Scientist: The target is the antitoxin SocA-like Panacea domain-containing protein from Kosmotoga pacifica.
Target sequence: MVSNAIKNEELILNVLKLAGPITKTKLVKLLFLIDNEASAKINKKISSFAYVKYFYGPYPPELEDILSYLSAKGIIHYNENISCNGRRYYLISIDSPEYQKRGEMANIFSEKEEQIIRSIVNKYKDKSLEDILESVYALDSVEKATFGADIL
Starting binder, a 64-residue minibinder: NNYDSVLSEEDKKIIEEKIDKVKNIEEFLDFMYEFGAKFLSEKEQSEYYDAAVKRLLKRRRENR

Predicted structure:
Amino acid sequence: MVSNAIKNEELILNVLKLAGPITKTKLVKLLFLIDNEASAKINKKISSFAYVKYFYGPYPPELEDILSYLSAKGIIHYNENISCNGRRYYLISIDSPEYQKRGEMANIFSEKEEQIIRSIVNKYKDKSLEDILESVYALDSVEKATFGADIL
Amino acid sequence: NNYDSVLSEEDKKIIEEKIDKVKNIEEFLDFMYEFGAKFLSEKEQSEYYDAAVKRLLKRRRENR
Repeated sequence: MVSNAIKNEELILNVLKLAGPITKTKLVKLLFLIDNEASAKINKKISSFAYVKYFYGPYPPELEDILSYLSAKGIIHYNENISCNGRRYYLISIDSPEYQKRGEMANIFSEKEEQIIRSIVNKYKDKSLEDILESVYALDSVEKATFGADIL
Repeated sequence: NNYDSVLSEEDKKIIEEKIDKVKNIEEFLDFMYEFGAKFLSEKEQSEYYDAAVKRLLKRRRENR
């Protein structure tokens, strides 16, 4: 039996392994799309995240604690960057060589869950943020949500 | 201890004009930061972001 905390951590790590270095914004979109697909196909999210309408769309409030924990353990690189206009954003990548190898998804995720994770990450990892936003905002639950609403 | 936004009608017009011309969501976010997003309420930031995304996506659909 795998705890929710472990499963959430492994989901994040497998997304990063499959996608390579990405922004926090892109990571959030991928996690949301994975859980939305799982909700549609297997009637259950893969993570235990709640997704809430936040400044920049659906956001799981638990994410920051997990990223901070993984960074403190040296498992991920989680660094603040500054745009040319001073806006802060975050880049995230796997920092541990052991986690850069193919993980043991089969010990954590069912075959259907693995297929969903791989399918979504492969579909979107090389797409622009705007292409990803097309898929996210195609959902009525996202498009019509007001700030603070539960989405998924 | 929330501070509500103090946006003038002129400020709102400037933001809405930027939304009408948005080509890139990261550029819009940089504009909002530079324009003083730190003075906007959370709800206003979310609403302007939504408007910018929806306008951008509408334009992309029309141009395909």
Where on the target does this binder sit?

Colleague: Its second and third helices lie across three patches of the target: the loop Lys53 to Tyr56, the stretch around Asn85 and Arg87, and the helix from Leu129 to Tyr137, with Glu143 and Phe147 at the edge. The site mixes greasy and aromatic surface with charges of both signs. Structures and verdicts alike are computed; they reflect how good an interface looks in prediction, and no experiment stands behind them. The starting design is the first reference.

Scientist: The first candidate carries Ile25→Leu + Glu26→Asp + Val53→Ile + Lys54→Glu. In the binder, Ile25 packs against target Leu129 and Leu133, and its backbone hydrogen-bonds to Glu130. Glu26 pairs with Arg87, Val53 rests on Leu133 and Tyr137, and Lys54 forms a salt bridge with Glu143. Weaker or stronger?

Colleague: Much weaker, by prediction, so the reference stays. The model can't place this binder with any confidence, so there are no new contacts to read. Lys54→Glu is a plausible culprit, since it sets a negative charge near the target's Glu143, but four changes came together.

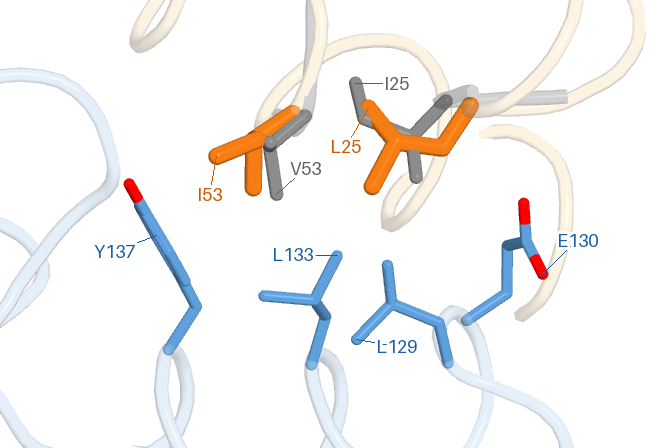
Close-up of Ile25→Leu and Val53→Ile laid onto the earlier design's pose, old side chains gray, new ones orange, and target residues including Leu129, Leu133 and Tyr137 blue. Here and below, any dashes link polar atoms that lie close in one sampled model; the text follows the consensus of the predictions, so the two can differ.

Scientist: Next, Asn24→Thr + Leu29→Val + Phe39→Lys. Asn24 only grazes target Glu130, Leu29 packs on Tyr56 and Arg87, and Phe39 has no lasting contact with the target. Would you expect this to loosen the binder's hold?

Colleague: No, the predicted hold tightens, and this candidate becomes the reference. Val29 keeps both of its partners, Thr24 still just grazes Glu130, and Lys39 touches nothing steadily. Elsewhere, Leu57 loses Tyr137 and Arg60 loses its salt bridge with Glu134, so the contacts don't explain the gain. Perhaps a charged lysine simply suits a loop position off the interface better than a greasy phenylalanine.

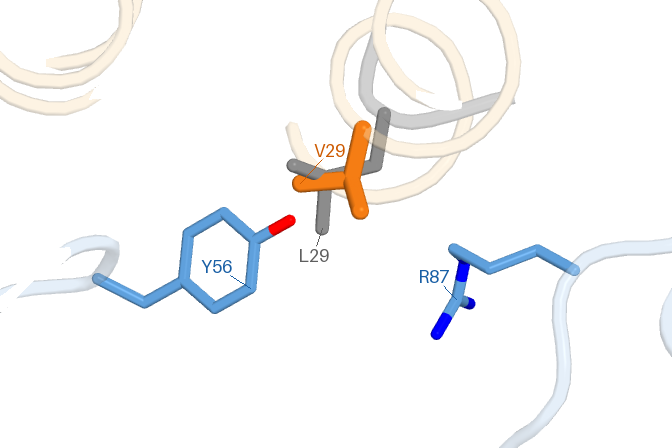
Close-up of Leu29→Val beside target residues Tyr56 and Arg87.

Scientist: Now Ile25→Met + Leu57→Phe. Ile25 still has Leu129, Leu133 and the backbone bond to Glu130, while Leu57 packs on Glu130, Leu133 and Glu134. Does this undermine what the reference already does well?

Colleague: Yes, badly, in the predictions; the reference is unchanged. No dependable placement comes out. Phenylalanine is bulkier than leucine and may not fit against the target helix, though the methionine could share the blame.

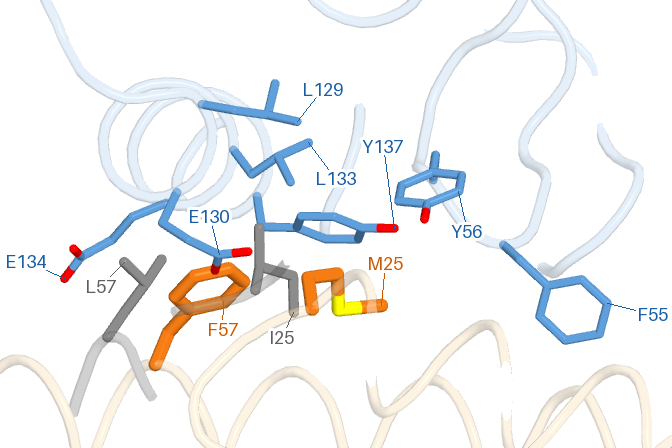
Close-up of Leu57→Phe and Ile25→Met near target residues Leu129, Glu130, Leu133 and Tyr137.

Scientist: Then Ser46→Leu + Tyr49→Glu + Asp50→Leu. Ser46's side chain hydrogen-bonds to the backbone of target Tyr54 and packs on Phe147. Tyr49 lies on Phe55 and Tyr56. Asp50 pairs with Lys53 and hydrogen-bonds to Tyr137. What is the expected affinity change?

Colleague: A large predicted decrease, so nothing is carried forward. The binder again has no reliable pose. Leucine at 50 has no charge to offer Lys53, which probably hurts, but the three changes can't be separated.

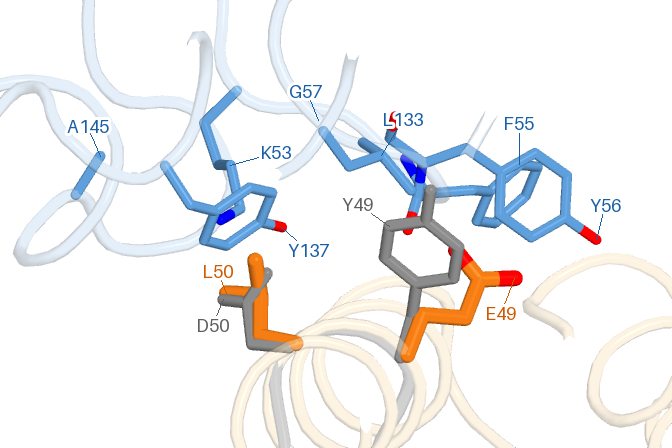
Close-up of Asp50→Leu and Tyr49→Glu laid onto the earlier design's pose, near target residues Lys53, Phe55, Tyr56 and Tyr137.

Scientist: What about Glu26→Asp + Tyr49→Ser? In the current reference, Glu26 packs on target Leu129 and Tyr49 on Phe55 and Tyr56. Weaker or stronger?

Colleague: Stronger, by prediction, and it becomes the reference. Asp26 now forms a salt bridge with Arg87. Ser49 still packs on both aromatics and adds a hydrogen bond to Tyr56. Nearby, Ile25 gains Tyr56 and Ser46 gains Phe55, while Val53 lets go of Leu133. The new polar bonds likely help, but the pair arrived together.

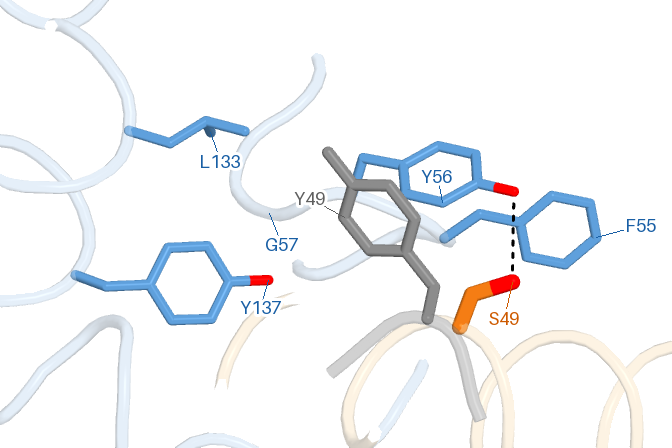
Close-up of Tyr49→Ser near target residues Phe55, Tyr56, Leu133 and Tyr137.

Scientist: Next is Glu34→Leu + Lys38→Asp + Glu47→Asp + Leu56→Ile. The first three have no steady target contact, and Leu56 only skims Glu130. Would you expect this to loosen the hold?

Colleague: No, it is predicted to tighten it, and this is the new reference. Positions 34 and 38 remain off the target, Asp47 just reaches Phe147, and Ile56 still skims Glu130. The gains come from unchanged residues: Glu42 packs on Tyr54, Lys43 on Phe147, and Ser46 regains its bond to Tyr54's backbone. Thr24 and Ser49 each give up a contact. Why these changes produce that shift isn't clear from the contacts.

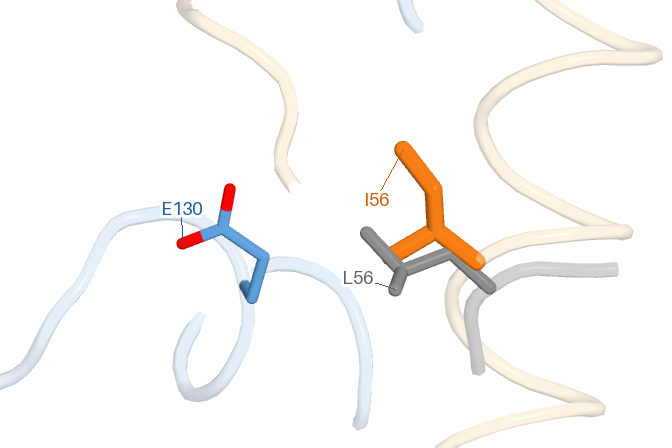
Close-up of Leu56→Ile beside target residue Glu130.

Scientist: Now Lys43→Arg + Ser49→Gly + Ile56→Val. Lys43 packs on target Phe147. Ser49 packs on Phe55 and Tyr56, and its side chain hydrogen-bonds to Tyr56's backbone. Ile56 skims Glu130. Does this undermine the reference's strengths?

Colleague: Yes, it is predicted to be weaker, and the reference holds. Arg43 and Val56 keep their contacts, but Gly49 scarcely meets the two aromatics. Asp50 gains a backbone-to-backbone bond with Phe55, while Ile25 loses Leu133 and Ser46 loses its packing on Tyr54. Glycine has no side chain to replace serine's hydrogen bond, which is the likeliest cost.

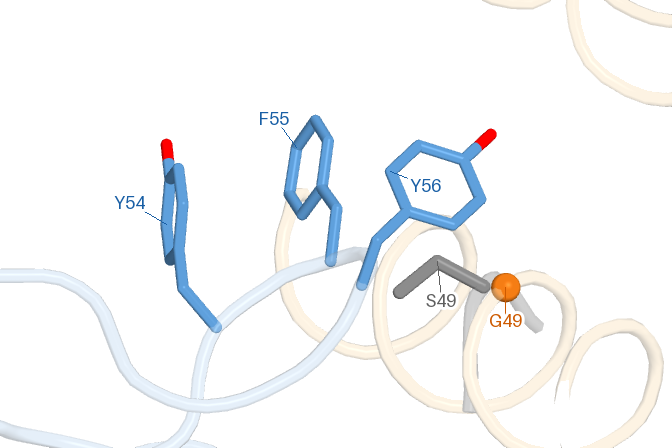
Close-up of Ser49→Gly near target residues Tyr54, Phe55 and Tyr56.

Scientist: Then Ile25→Leu + Ser49→Tyr. Ile25 packs on target Tyr56, Leu129, Glu130 and Leu133, with its backbone bonded to Glu130; Ser49 has the contacts you just described. What is the expected affinity change?

Colleague: A predicted decrease, so the reference stays. Leu25 keeps Tyr56 and the backbone bond but loses its packing on the target helix. Tyr49 covers both aromatics without the hydrogen bond to Tyr56's backbone. Phe28, Ser46 and Asp50 each lose some packing too. Leucine's different shape may fit the helix less well, though the tyrosine is an equal suspect.

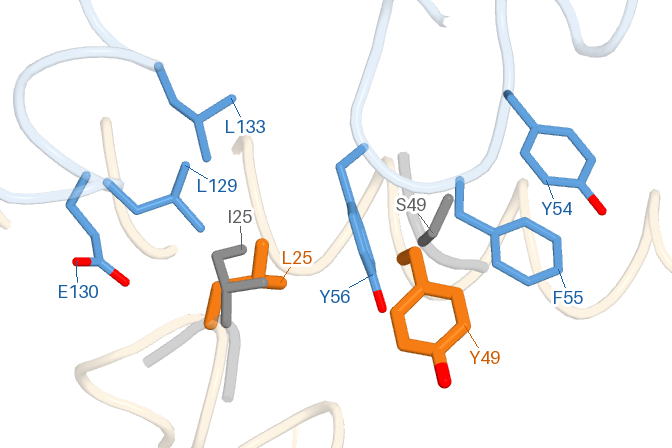
Close-up of Ile25→Leu and Ser49→Tyr near target residues Phe55, Tyr56, Leu129 and Leu133.

Scientist: Try Lys43→Glu + Gln45→Arg + Ser46→Met. Lys43 packs on target Phe147 and Gln45 on Phe55. Ser46 packs on Tyr54, Phe55 and Phe147 and bonds to Tyr54's backbone. Weaker or stronger?

Colleague: Much weaker, in prediction; the reference is kept. Glu43 has no steady contact, and Arg45 still packs on Phe55. Met46 keeps Phe55 and Phe147 but loses Tyr54 altogether, and Glu42 loses Tyr54 as well. Methionine can't supply serine's hydrogen bond, a likely part of the damage.

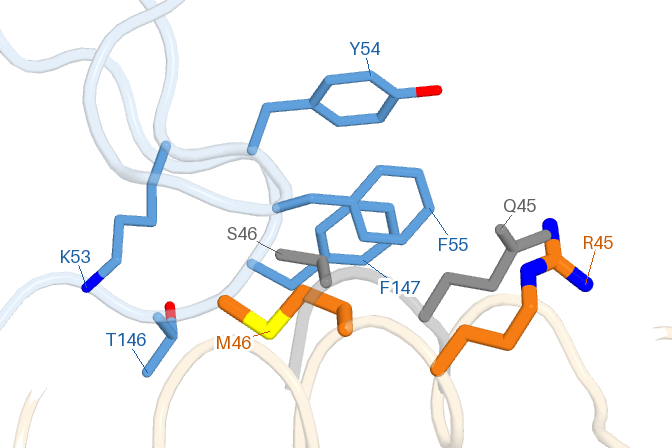
Close-up of Ser46→Met and Gln45→Arg near target residues Tyr54, Phe55 and Phe147.

Scientist: Next, Ser49→Leu + Val53→Met + Arg60→Thr. Ser49 is as before, Val53 packs on target Tyr56, Leu133 and Tyr137, and Arg60 packs on Glu130 and pairs with Asp131 and Glu134. Would this loosen the hold?

Colleague: Yes, severely, according to the predictions, and the reference remains. The model finds no credible docking. Threonine is uncharged and can't replace arginine's salt bridges to two acids, but the other two changes may matter as much.

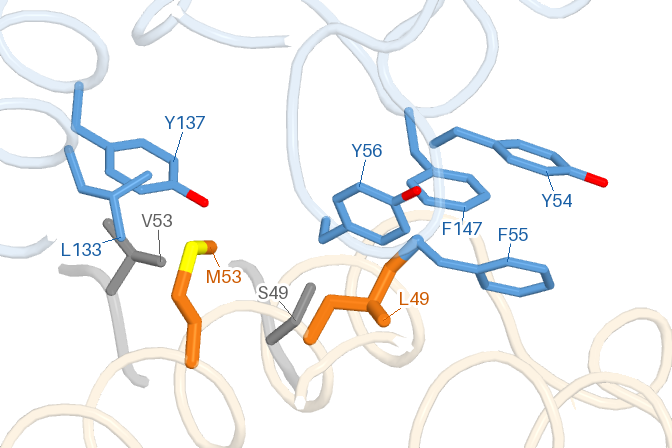
Close-up of Ser49→Leu and Val53→Met near target residues Phe55, Tyr56, Leu133 and Tyr137.

Scientist: Now Glu42→Asp + Arg60→Tyr. Glu42 hydrogen-bonds to target Tyr54 and packs on Tyr54, Phe55 and Phe147; Arg60 is as you've described. Does this undermine the reference?

Colleague: Yes, heavily, by prediction, so it isn't adopted. Asp42 retains only Phe147. Tyr60 packs on Glu130 and Asp131 and hydrogen-bonds to Ser128 and Asp131, and the binder's Arg61 picks up a salt bridge with Glu134. Still, Ser46 loses its bond to Tyr54's backbone, and Phe28 and Lys43 lose their packing. A neutral tyrosine probably answers this acidic patch less well than arginine.

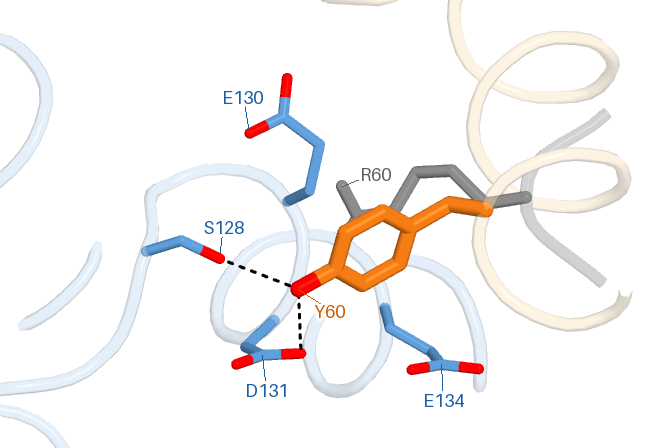
Close-up of Arg60→Tyr near target residues Ser128, Glu130, Asp131 and Glu134.

Scientist: Then Ile25→Val + Ser46→Ile + Ser49→Ile + Lys54→Arg. Both serines hydrogen-bond to target backbone, Ile25 packs on the Leu129 to Leu133 stretch, and Lys54 packs on Tyr137 and holds Glu143 by a salt bridge and a backbone hydrogen bond. What is the expected affinity change?

Colleague: A large predicted decrease; the reference stands. Val25 loses Leu129. Ile46 packs widely, from Lys53 to Phe55 and on Phe147, while Ile49 keeps only Phe55. Arg54 keeps Tyr137 and the salt bridge but not the bond to Glu143's backbone. Isoleucine can't make the hydrogen bonds of either serine, and extra grease seems not to compensate.

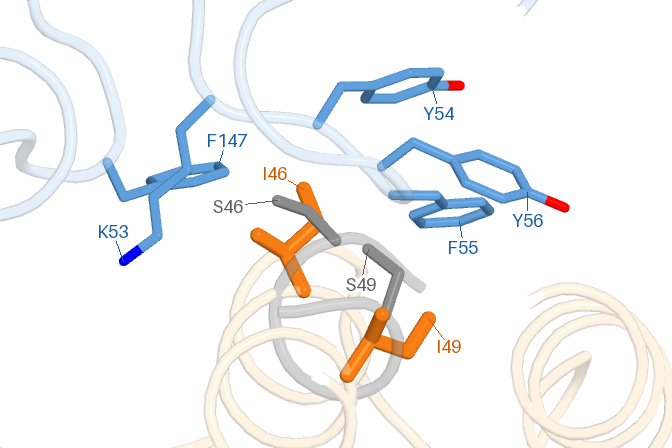
Close-up of Ser46→Ile and Ser49→Ile near target residues Lys53, Tyr54, Phe55, Tyr56 and Phe147.

Scientist: What of Gln45→Ile + Arg61→Asn? Gln45 packs on target Phe55, and Arg61 only brushes Glu134. Weaker or stronger?

Colleague: Weaker, by prediction, and the reference is retained. Ile45 still packs on Phe55, and Asn61 touches nothing steadily. The visible losses are in unchanged neighbors: Phe28 leaves Tyr56, Glu42 leaves Phe55, and Ser46 loses packing on Tyr54. The contacts don't show why these two changes would cause that.

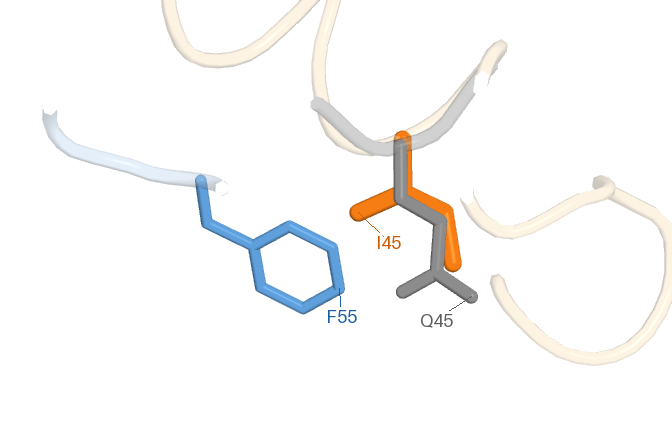
Close-up of Gln45→Ile beside target residue Phe55.

Scientist: Next, Ser49→Leu + Val53→Ile + Leu57→His. Ser49 and Val53 are as before, and Leu57 now packs on target Leu133, Glu134 and Tyr137. Would this loosen the hold?

Colleague: Yes, drastically, in prediction, so the reference doesn't move. No pose can be trusted here. Histidine is more polar than leucine and probably a poorer partner for Leu133, though no single change can be blamed.

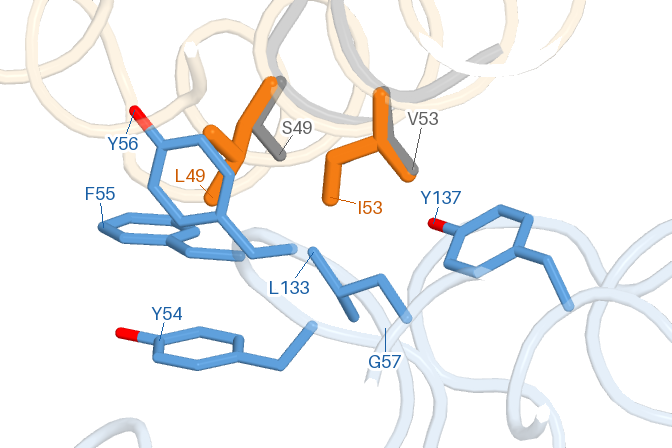
Close-up of Ser49→Leu and Val53→Ile laid onto the earlier design's pose, near target residues Phe55, Tyr56, Leu133 and Tyr137.

Scientist: Now Thr24→Asn + Lys43→Glu + Ser49→Tyr + Lys54→Arg. Thr24 grazes target Glu130, Lys43 packs on Phe147, and Ser49 and Lys54 keep the roles already described. Does this undermine the reference?

Colleague: Yes, the predicted hold is weaker, and the reference carries on. Asn24 grazes Glu130 as before, and Glu43 hardly reaches Phe147. Tyr49 packs on Tyr56 alone, without the backbone bond. Arg54 keeps both polar links to Glu143 but loses Tyr137. The missing serine hydrogen bond is one likely cost among several.

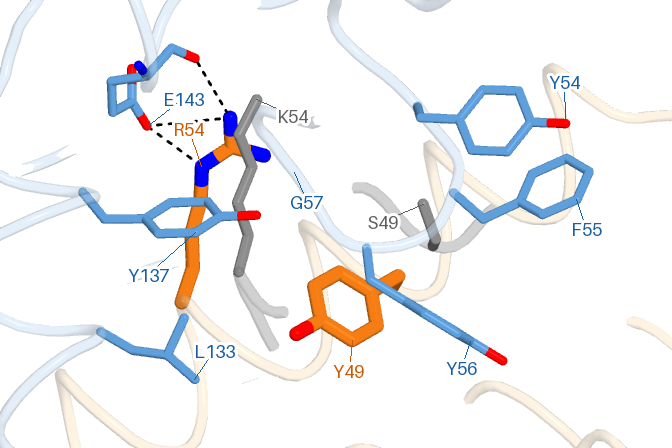
Close-up of Lys54→Arg and Ser49→Tyr near target residues Phe55, Tyr56, Tyr137 and Glu143.

Scientist: Then Thr24→Asn + Asp50→Gln + Arg60→Asn. Asp50 pairs with target Lys53 and bonds to Tyr137, Arg60 pairs with Asp131 and Glu134, and Thr24 does little. What is the expected affinity change?

Colleague: A large predicted decrease, with the reference unchanged. The model settles on no convincing arrangement. Glutamine and asparagine are neutral, so salt bridges at both ends of the third helix would be lost, which is probably costly.

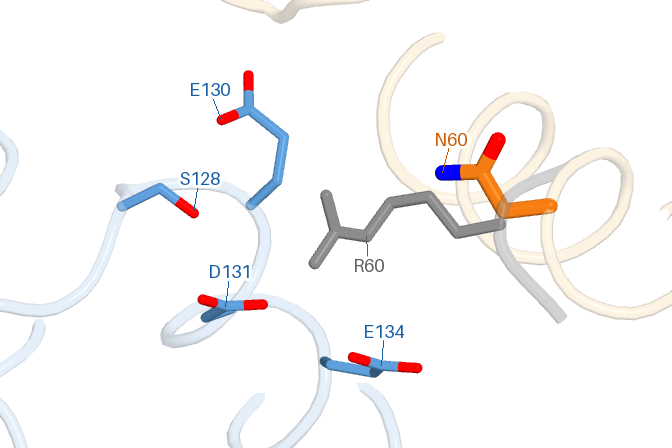
Close-up of Arg60→Asn laid onto the earlier design's pose, near target residues Glu130, Asp131 and Glu134.

Scientist: Next, Asp30→Glu + Leu57→Tyr. Asp30 hydrogen-bonds to target Asn85 and pairs with Arg87; Leu57 packs on Leu133, Glu134 and Tyr137. Weaker or stronger?

Colleague: Much weaker, by prediction, and the reference stays. Once more the pose can't be relied on. Glutamate keeps the charge but is longer, and tyrosine is larger than leucine, so a problem of size is likely at one position or both.

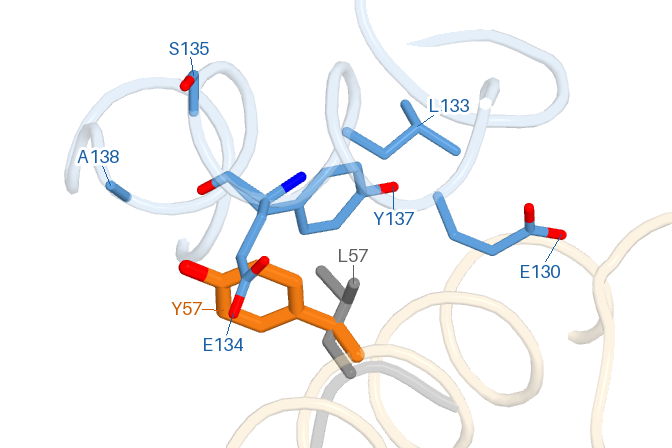
Close-up of Leu57→Tyr laid onto the earlier design's pose, near target residues Leu133, Glu134 and Tyr137.

Scientist: And Asp30→Glu + Asp47→Glu + Leu57→Val + Arg60→Lys? Asp47 barely meets target Phe147; the other three are as before. Would this loosen the hold?

Colleague: Yes, severely, in the predictions, so the reference is kept. There is no reliable pose to inspect. Charge is preserved at 30, 47 and 60, so size and shape probably matter too; valine, for one, is smaller than leucine.

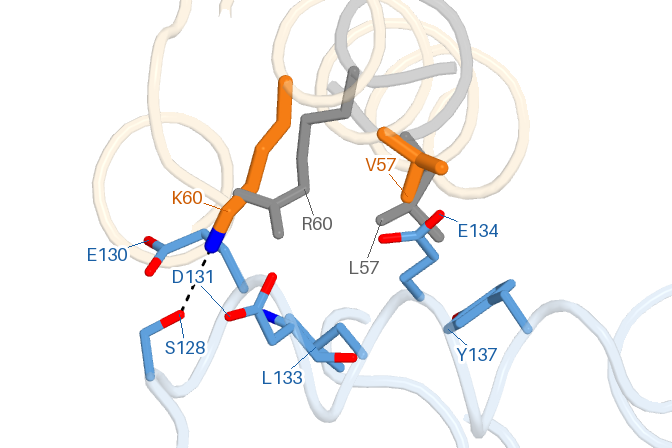
Close-up of Arg60→Lys and Leu57→Val near target residues Asp131, Leu133, Glu134 and Tyr137.

Scientist: So which design comes out best overall?

Colleague: The one with Glu34→Leu + Lys38→Asp + Glu47→Asp + Leu56→Ile, built on the two earlier gains. It is predicted to be far stronger than the starting design.
Final sequence: NNYDSVLSEEDKKIIEEKIDKVKTIDEFVDFMYLFGADKLSEKEQSDYSDAAVKRILKRRRENR

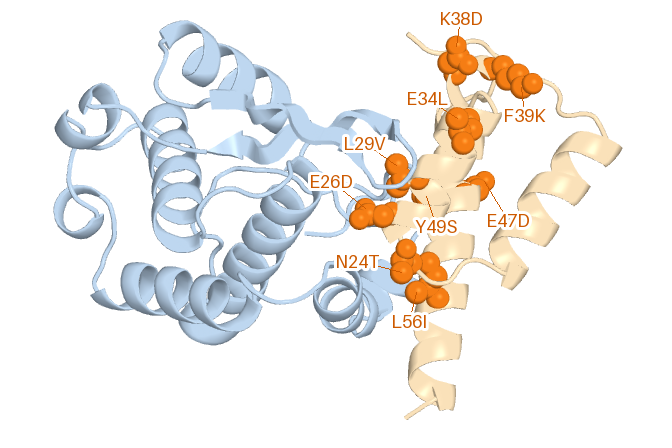
The whole final complex, target pale blue and binder pale orange, with side chains that differ from the start shown as orange spheres.

Scientist: What does this target want from a binder?

Colleague: The predictions favor a greasy core edged with well-matched charges. At the core, Ile25, Val53 and Leu57 face Leu129, Leu133 and Tyr137. Every replacement tried there sat in a weaker candidate, including close relatives, and at 57 larger, smaller and more polar side chains all did.

Around it, they favor acids at 26 and 30 for Arg87, Asp50 for Lys53, Lys54 for Glu143, and Arg60 for Asp131 and Glu134. Avoid neutral side chains at 50 and 60, and an acid at 54. Matching charge may not suffice: Arg54, Glu30 and Lys60 appear only in weaker candidates.

Against the Tyr54 to Tyr56 loop, small and polar looks best. Ser46 and Ser49 both bond to target backbone, and none of the larger greasy residues tried at either position helped. Glu42 also seems worth keeping for Tyr54. Away from the interface, at 34, 38 and 39, there is more freedom, since changes there came with predicted gains.

One caution covers all of this: every candidate combined several changes, so these are patterns across mixtures, not proven effects of single residues.